The target was an allene oxide cyclase barrel-like domain-containing protein from Streptomyces, with the sequence: MRHFKHVGLSAATGLAALLVCSHPASASSSTVPVPEQVFQLVARQTQISSIDVDGSSGPSQGDELVVSGDLLRDSATVGNFGEVCTTTRTAPGDEFDLQCAGSLSLTQGQITFQGRFNVTAAGPGDVSLAITGGTGSYRTARGFIHADNVSDTDTQLTVHLIR

The starting design was a 67-residue minibinder: MPPRLFFRMLFRMYAARRAFKELVEEYIANGGDPNDPELQRAIREFERMMRRAERRMKRLMRRLRRQ

The site comprised several target strands and their adjoining loops. The binder's N-terminal loop lay by target Q45, E83 and N149. Its first helix set F6, F7 and F11 against a largely hydrophobic surface including target I48, L65, F96 and V119, while its second helix ran alongside target residues 44 to 49. All structures and binding changes described here were computed, and none was measured in the laboratory. Each step modified the best design so far, termed the reference, and was compared with it.

The grip of the first variant, R4K+K58E+R65A, was predicted neither to tighten nor to loosen. Binder K4 stayed against target N149 but lacked the arginine's hydrogen bond, and binder E58 lost the bond to the target I48 backbone. These bonds appeared dispensable, and the starting design remained the reference.

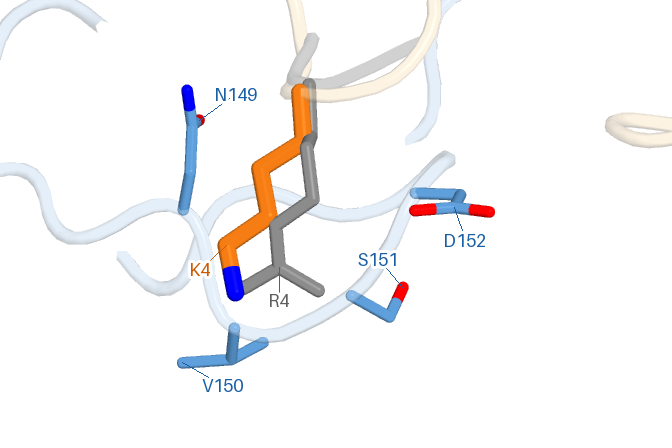
R4K beside target N149, S151 and D152, with the old side chain gray, the new one orange and target residues blue. Only one of the repeated predictions is pictured each time, with dashes for its possible hydrogen bonds; some don't hold up in repeat predictions, and the text doesn't count them.

Following F6Q+F11M+K58R+M61F, the modelled complex was far less stable, with no reliable placement of the binder. Binder F6 had covered target I48 and L65, and F11 had covered target F96 and V119. Removing both rings plausibly deprived the helix of hydrophobic support, although four substitutions shared the blame.

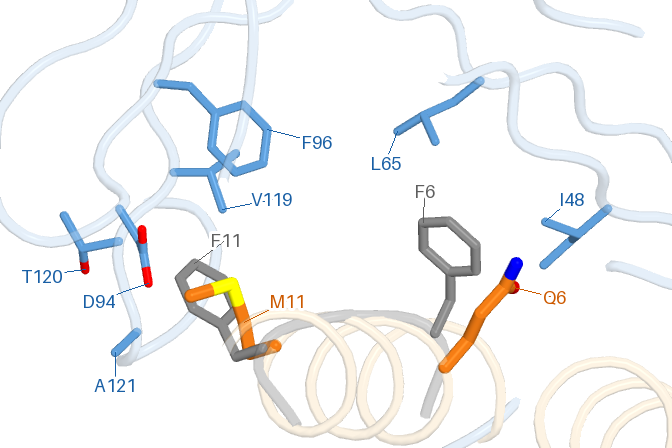
F6Q and F11M laid onto the earlier pose, near target I48, L65, F96 and V119.

The binding prediction for M1H+P3T+R65N was a large loss, and the binder's position became uncertain. Binder M1 had touched target F117, P124 and A147, and P3 had rested on target Q45 and I48. More polar replacements may have suited these partly nonpolar surroundings poorly.

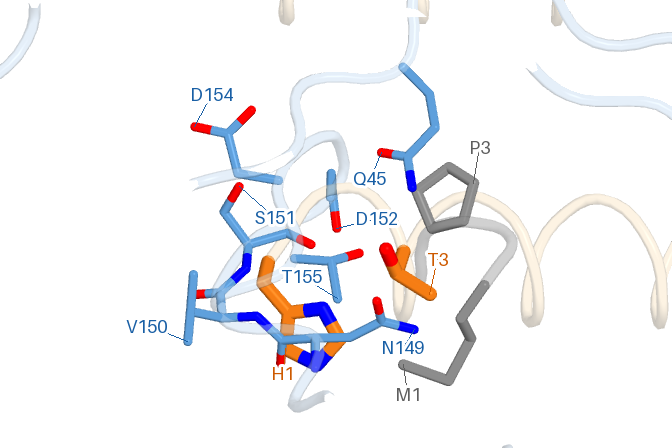
M1H and P3T laid onto the earlier pose, near target Q45, N149 and D152.

With P2I+R17K+R66N, the complex was predicted to strengthen. Binder I2 kept the proline's backbone hydrogen bond to target N149 and added packing on target I48, L65 and C85, a natural setting for a branched hydrocarbon. Binder K17 formed a salt bridge with target D52, while N66 made no lasting contact. The pose also shifted, moving binder M1 from target F117 and P124 to A43, F81 and F113. No single cause could be isolated, and all three substitutions entered the reference.

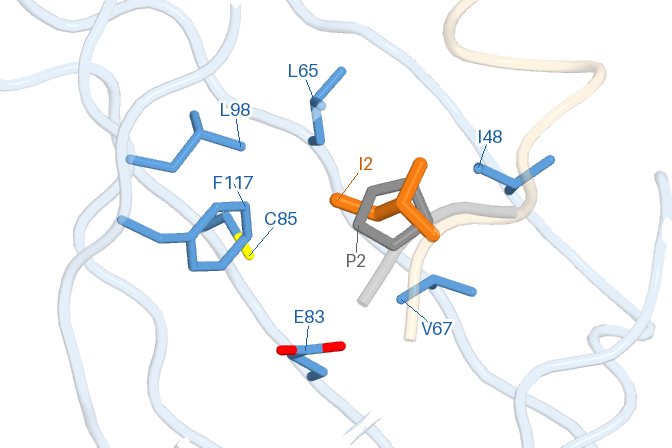
P2I among target I48, L65, V67 and C85.

The predicted grip of F7I+R8Y+L10K loosened sharply, leaving no dependable binding geometry. Binder F7 had packed on target L98, V119 and P124, R8 had paired with target D152, and L10 had touched target L65. A smaller side chain, a lost ion pair and a charge beside leucine could each have contributed.

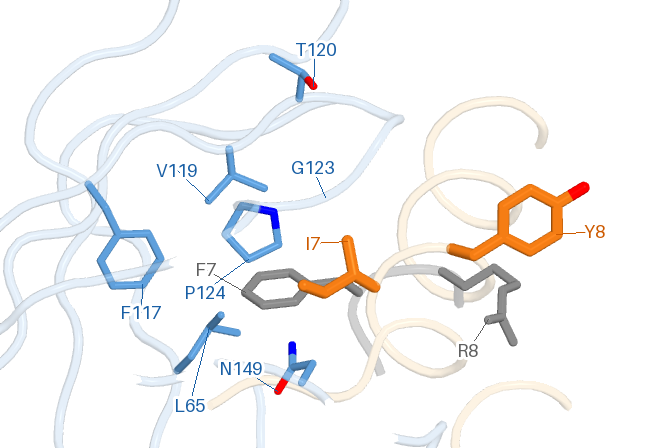
F7I and R8Y laid onto the earlier pose, near target L65, V119, P124 and N149.

After M1L+I2H+L5M+R65K, the computed complex was much less stable and its arrangement unresolved. Binder M1 and I2 had occupied hydrophobic sites at target F81 and F113 and at target I48 and L65, respectively. A polar histidine in the latter was one likely liability, though it was not tested alone.

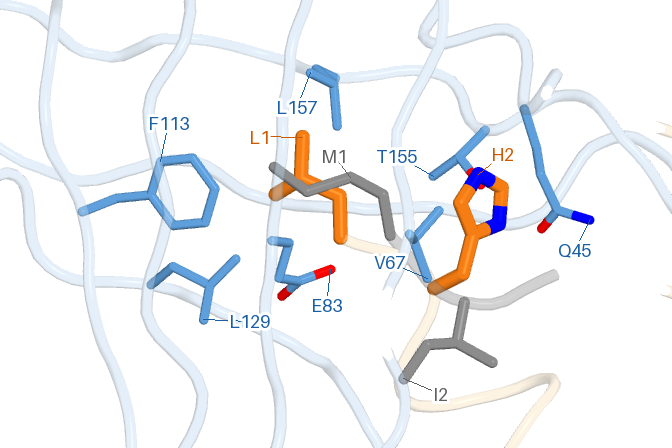
M1L and I2H near target V67, E83, F113 and L157.

For F6I+A15P+R18M+R65L, the prediction was a major loss of binding, without a trustworthy pose. The variant removed the binder's F6 ring from target I48 and L65, its R18 salt bridge to target D94 and the arginine that had bonded to the target Q45 backbone. Binder A15 had made no persistent contact, but proline there may have distorted the first helix.

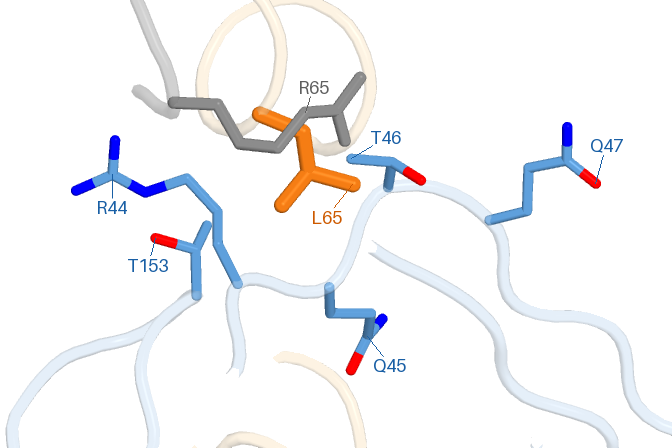
R65L beside target R44, Q45, T46 and Q47.

With L5F+F7Y+R65Q, the modelled complex held about as before. Binder F5 kept the backbone hydrogen bond to target D152 and reached T153. Binder Y7 retained target V119 and P124 but lost L98, and Q65 traded target R44 and Q45 for T46. The aromatic substitutions seemed tolerated, but the reference was unchanged.

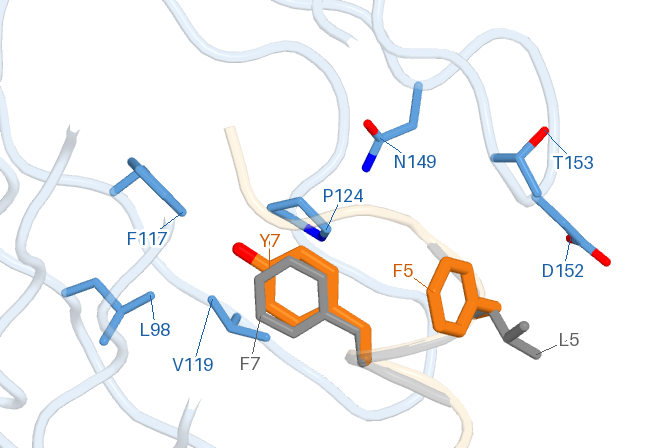
L5F and F7Y near target V119, P124, D152 and T153.

The grip of M1F+R4K+K58E+R65A was predicted to tighten. Binder F1 preserved the methionine's contacts with target A43, F81, F113 and L157 and its backbone bond to E83, while extending to target L104, L129, A147 and T155. Binder K4, E58 and A65 all gave up polar bonds. Because those three substitutions had been neutral in the first step, albeit on another background, the gain probably came from the ring filling this hydrophobic pocket more completely. All four were carried forward.

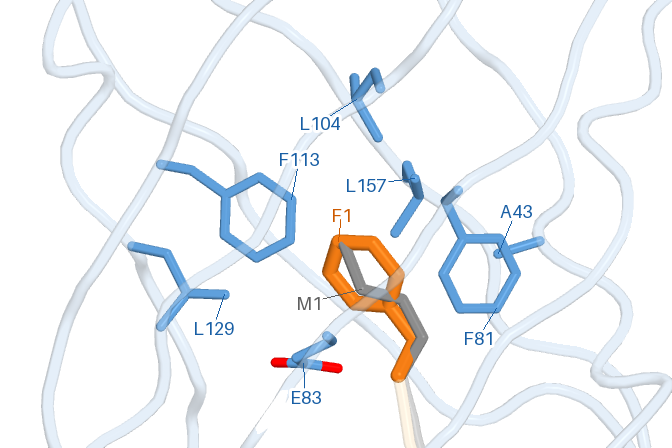
M1F among target A43, F81, L104, F113, L129 and L157.

Following P3H+F7W+E58L, the complex was computed to be about equally stable. Binder H3 added hydrogen bonds to target Q45 and D152, W7 exchanged target L98 for F96, and L58 only grazed the target. The binder's K17 salt bridge disappeared, so gains and losses may have cancelled. The reference was kept.

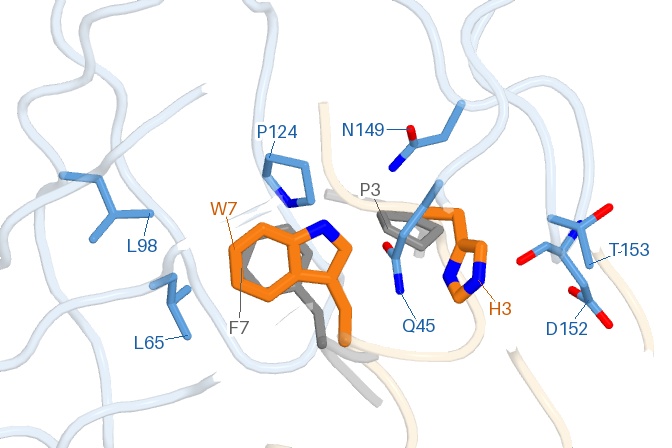
P3H and F7W near target Q45, L65, L98, P124 and D152.

Predicted binding for K4E+F11Y+A65I fell steeply. Binder Y11 kept the phenylalanine's packing and added hydrogen bonds to the backbone of target D94 and V119, while E4 and I65 retained their predecessors' partners. Despite some losses elsewhere, the contacts did not explain so large a drop. Repulsion between binder E4 and the nearby target D152 was one possibility.

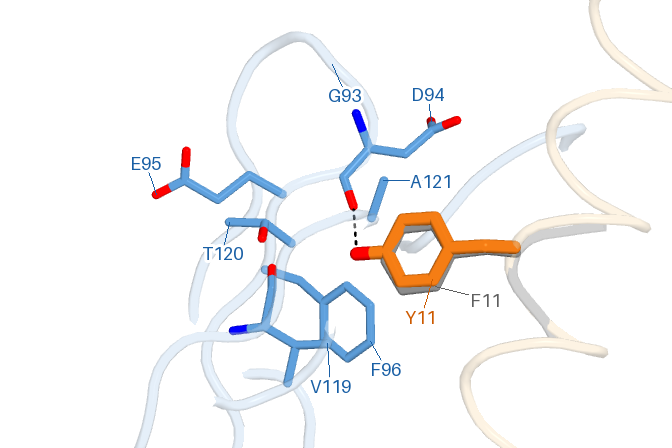
F11Y beside target D94, F96, V119, T120 and A121.

Owing to P3L+R62K+L64M, the modelled complex weakened greatly. Binder L3 and M64 kept the existing contacts around target T153, but K62 no longer packed on target Q47. These modest changes hardly accounted for the outcome, although replacing the rigid proline may have unsettled the binder's N-terminal loop.

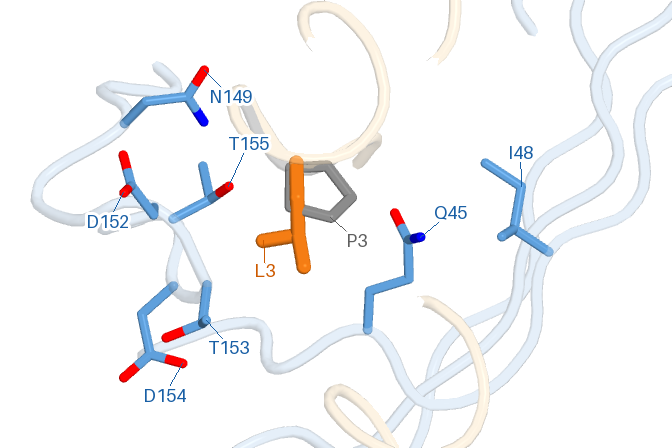
P3L near target Q45, D152 and T153.

The F1I+I2L+F11H+M61L variant had a far looser predicted grip. Binder I1 no longer reached target A43, L104, L129 or A147, and H11 stopped packing on target F96 and V119, despite gaining hydrogen bonds to the target backbone. Binder L2 and L61 kept part of their former packing. The result was consistent with a need for large hydrophobic side chains at binder positions 1 and 11.

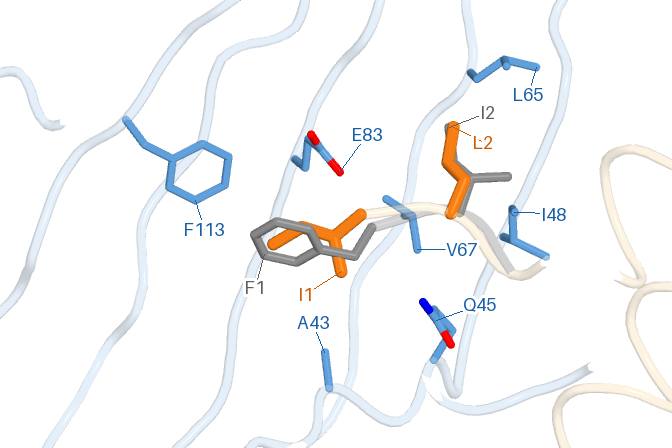
F1I and I2L near target A43, I48, L65, V67 and F113.

Following I2T+K17R+A65V, the predicted complex was less stable. Binder T2 still touched target I48 and L65 but not V67 or C85, and R17 lacked the salt bridge to target D52. Binder V65 added contacts with target R44 and Q45. A hydroxyl in the nonpolar site of binder residue 2 may have outweighed that addition.

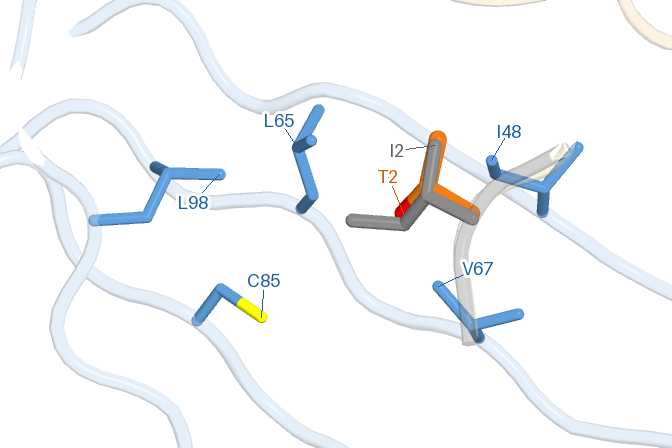
I2T among target I48, L65, V67 and C85.

The binding prediction for P3S+F11M+R63E was a loss. Binder S3 gained hydrogen bonds to target Q45 and D152, but M11 lost target D94 and V119, and E63 had no stable partner. Methionine presumably covered this loop surface less well than a flat ring, though the simultaneous loss of proline could also have mattered.

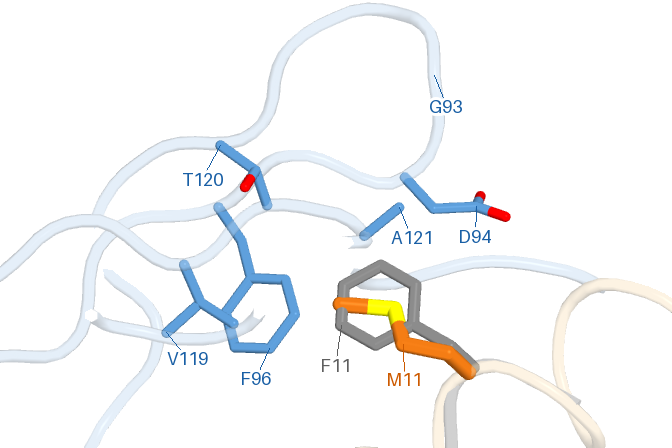
F11M near target D94, F96, V119 and A121.

With E25D+E54K+R63E, the computed complex strengthened. Binder K54 packed on target S50 and hydrogen-bonded to its backbone, where the glutamate had made no lasting contact. Binder D25 and E63 stayed clear of the target. The lysine, a hydrogen-bond donor on a long stem, offered the most direct explanation, but indirect effects of the others could not be excluded. This variant became the reference.

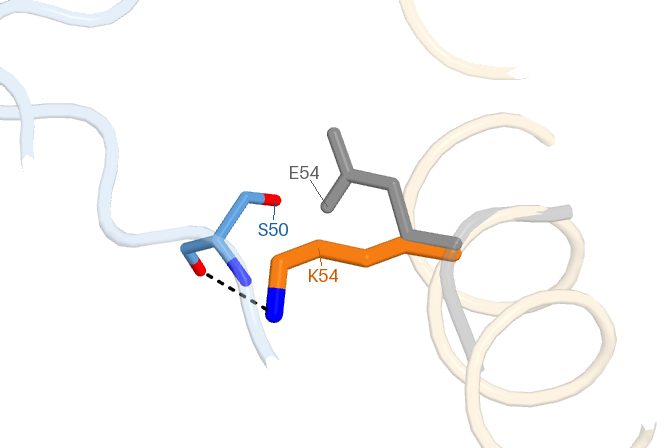
E54K beside target S50.

The modelled grip of I2V+E58K+A65G neither tightened nor loosened. Binder V2 preserved packing on target I48 and L65, and K58 hydrogen-bonded to target S49. Binder G65 made only glancing contact, while N66 engaged target T46. Tolerance of valine suggested that any penalty from the similarly shaped threonine had arisen from polarity. The substitutions were not retained.

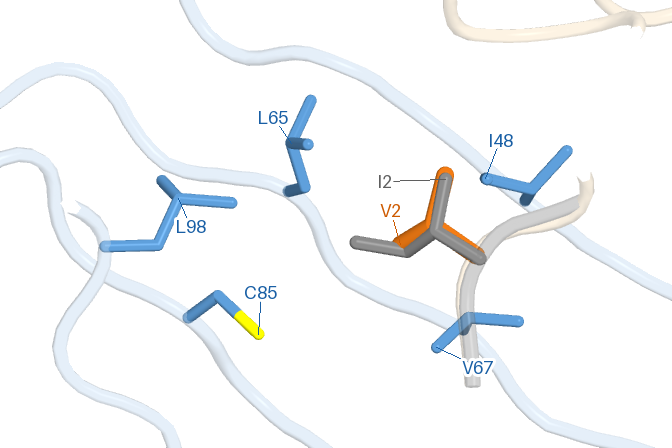
I2V among target I48, L65, V67 and C85.

The best design overall therefore carried M1F+P2I+R4K+R17K+E25D+E54K+K58E+R63E+R65A+R66N. It had a confidently modelled interface and was predicted to bind far better than the starting design. Its sequence was: FIPKLFFRMLFRMYAAKRAFKELVDEYIANGGDPNDPELQRAIREFERMMRRAKRRMERLMRELANQ

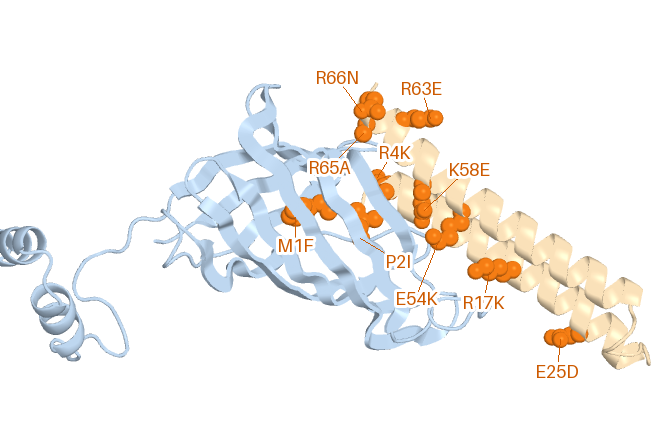
The whole final complex, with the target pale blue, the binder pale orange and side chains differing from the start as orange spheres.

Taken together, the predictions favored hydrophobic anchoring by the binder's N-terminal loop and first helix. Binder position 1 did best with phenylalanine in the pocket lined by target F81, L104, F113 and L157, and position 2 with isoleucine or valine against target I48 and L65. Phenylalanine was favored at binder position 6, over target I48, and at position 11, over target F96 and V119, while position 7 accepted phenylalanine, tyrosine or tryptophan. Around this core, the best design paired binder R8, K17 and R18 with target D152, D52 and D94, and binder K54 with the target S50 backbone. Binder positions 58 and 65 tolerated varied side chains.

Although substitutions were always tested in groups, the predictions argued against polar residues at binder position 2, smaller side chains at the aromatic anchors, proline in the middle of the first helix and, more tentatively, an acidic residue at position 4. Added hydrogen bonds did not rescue variants that had given up hydrophobic packing at the anchors.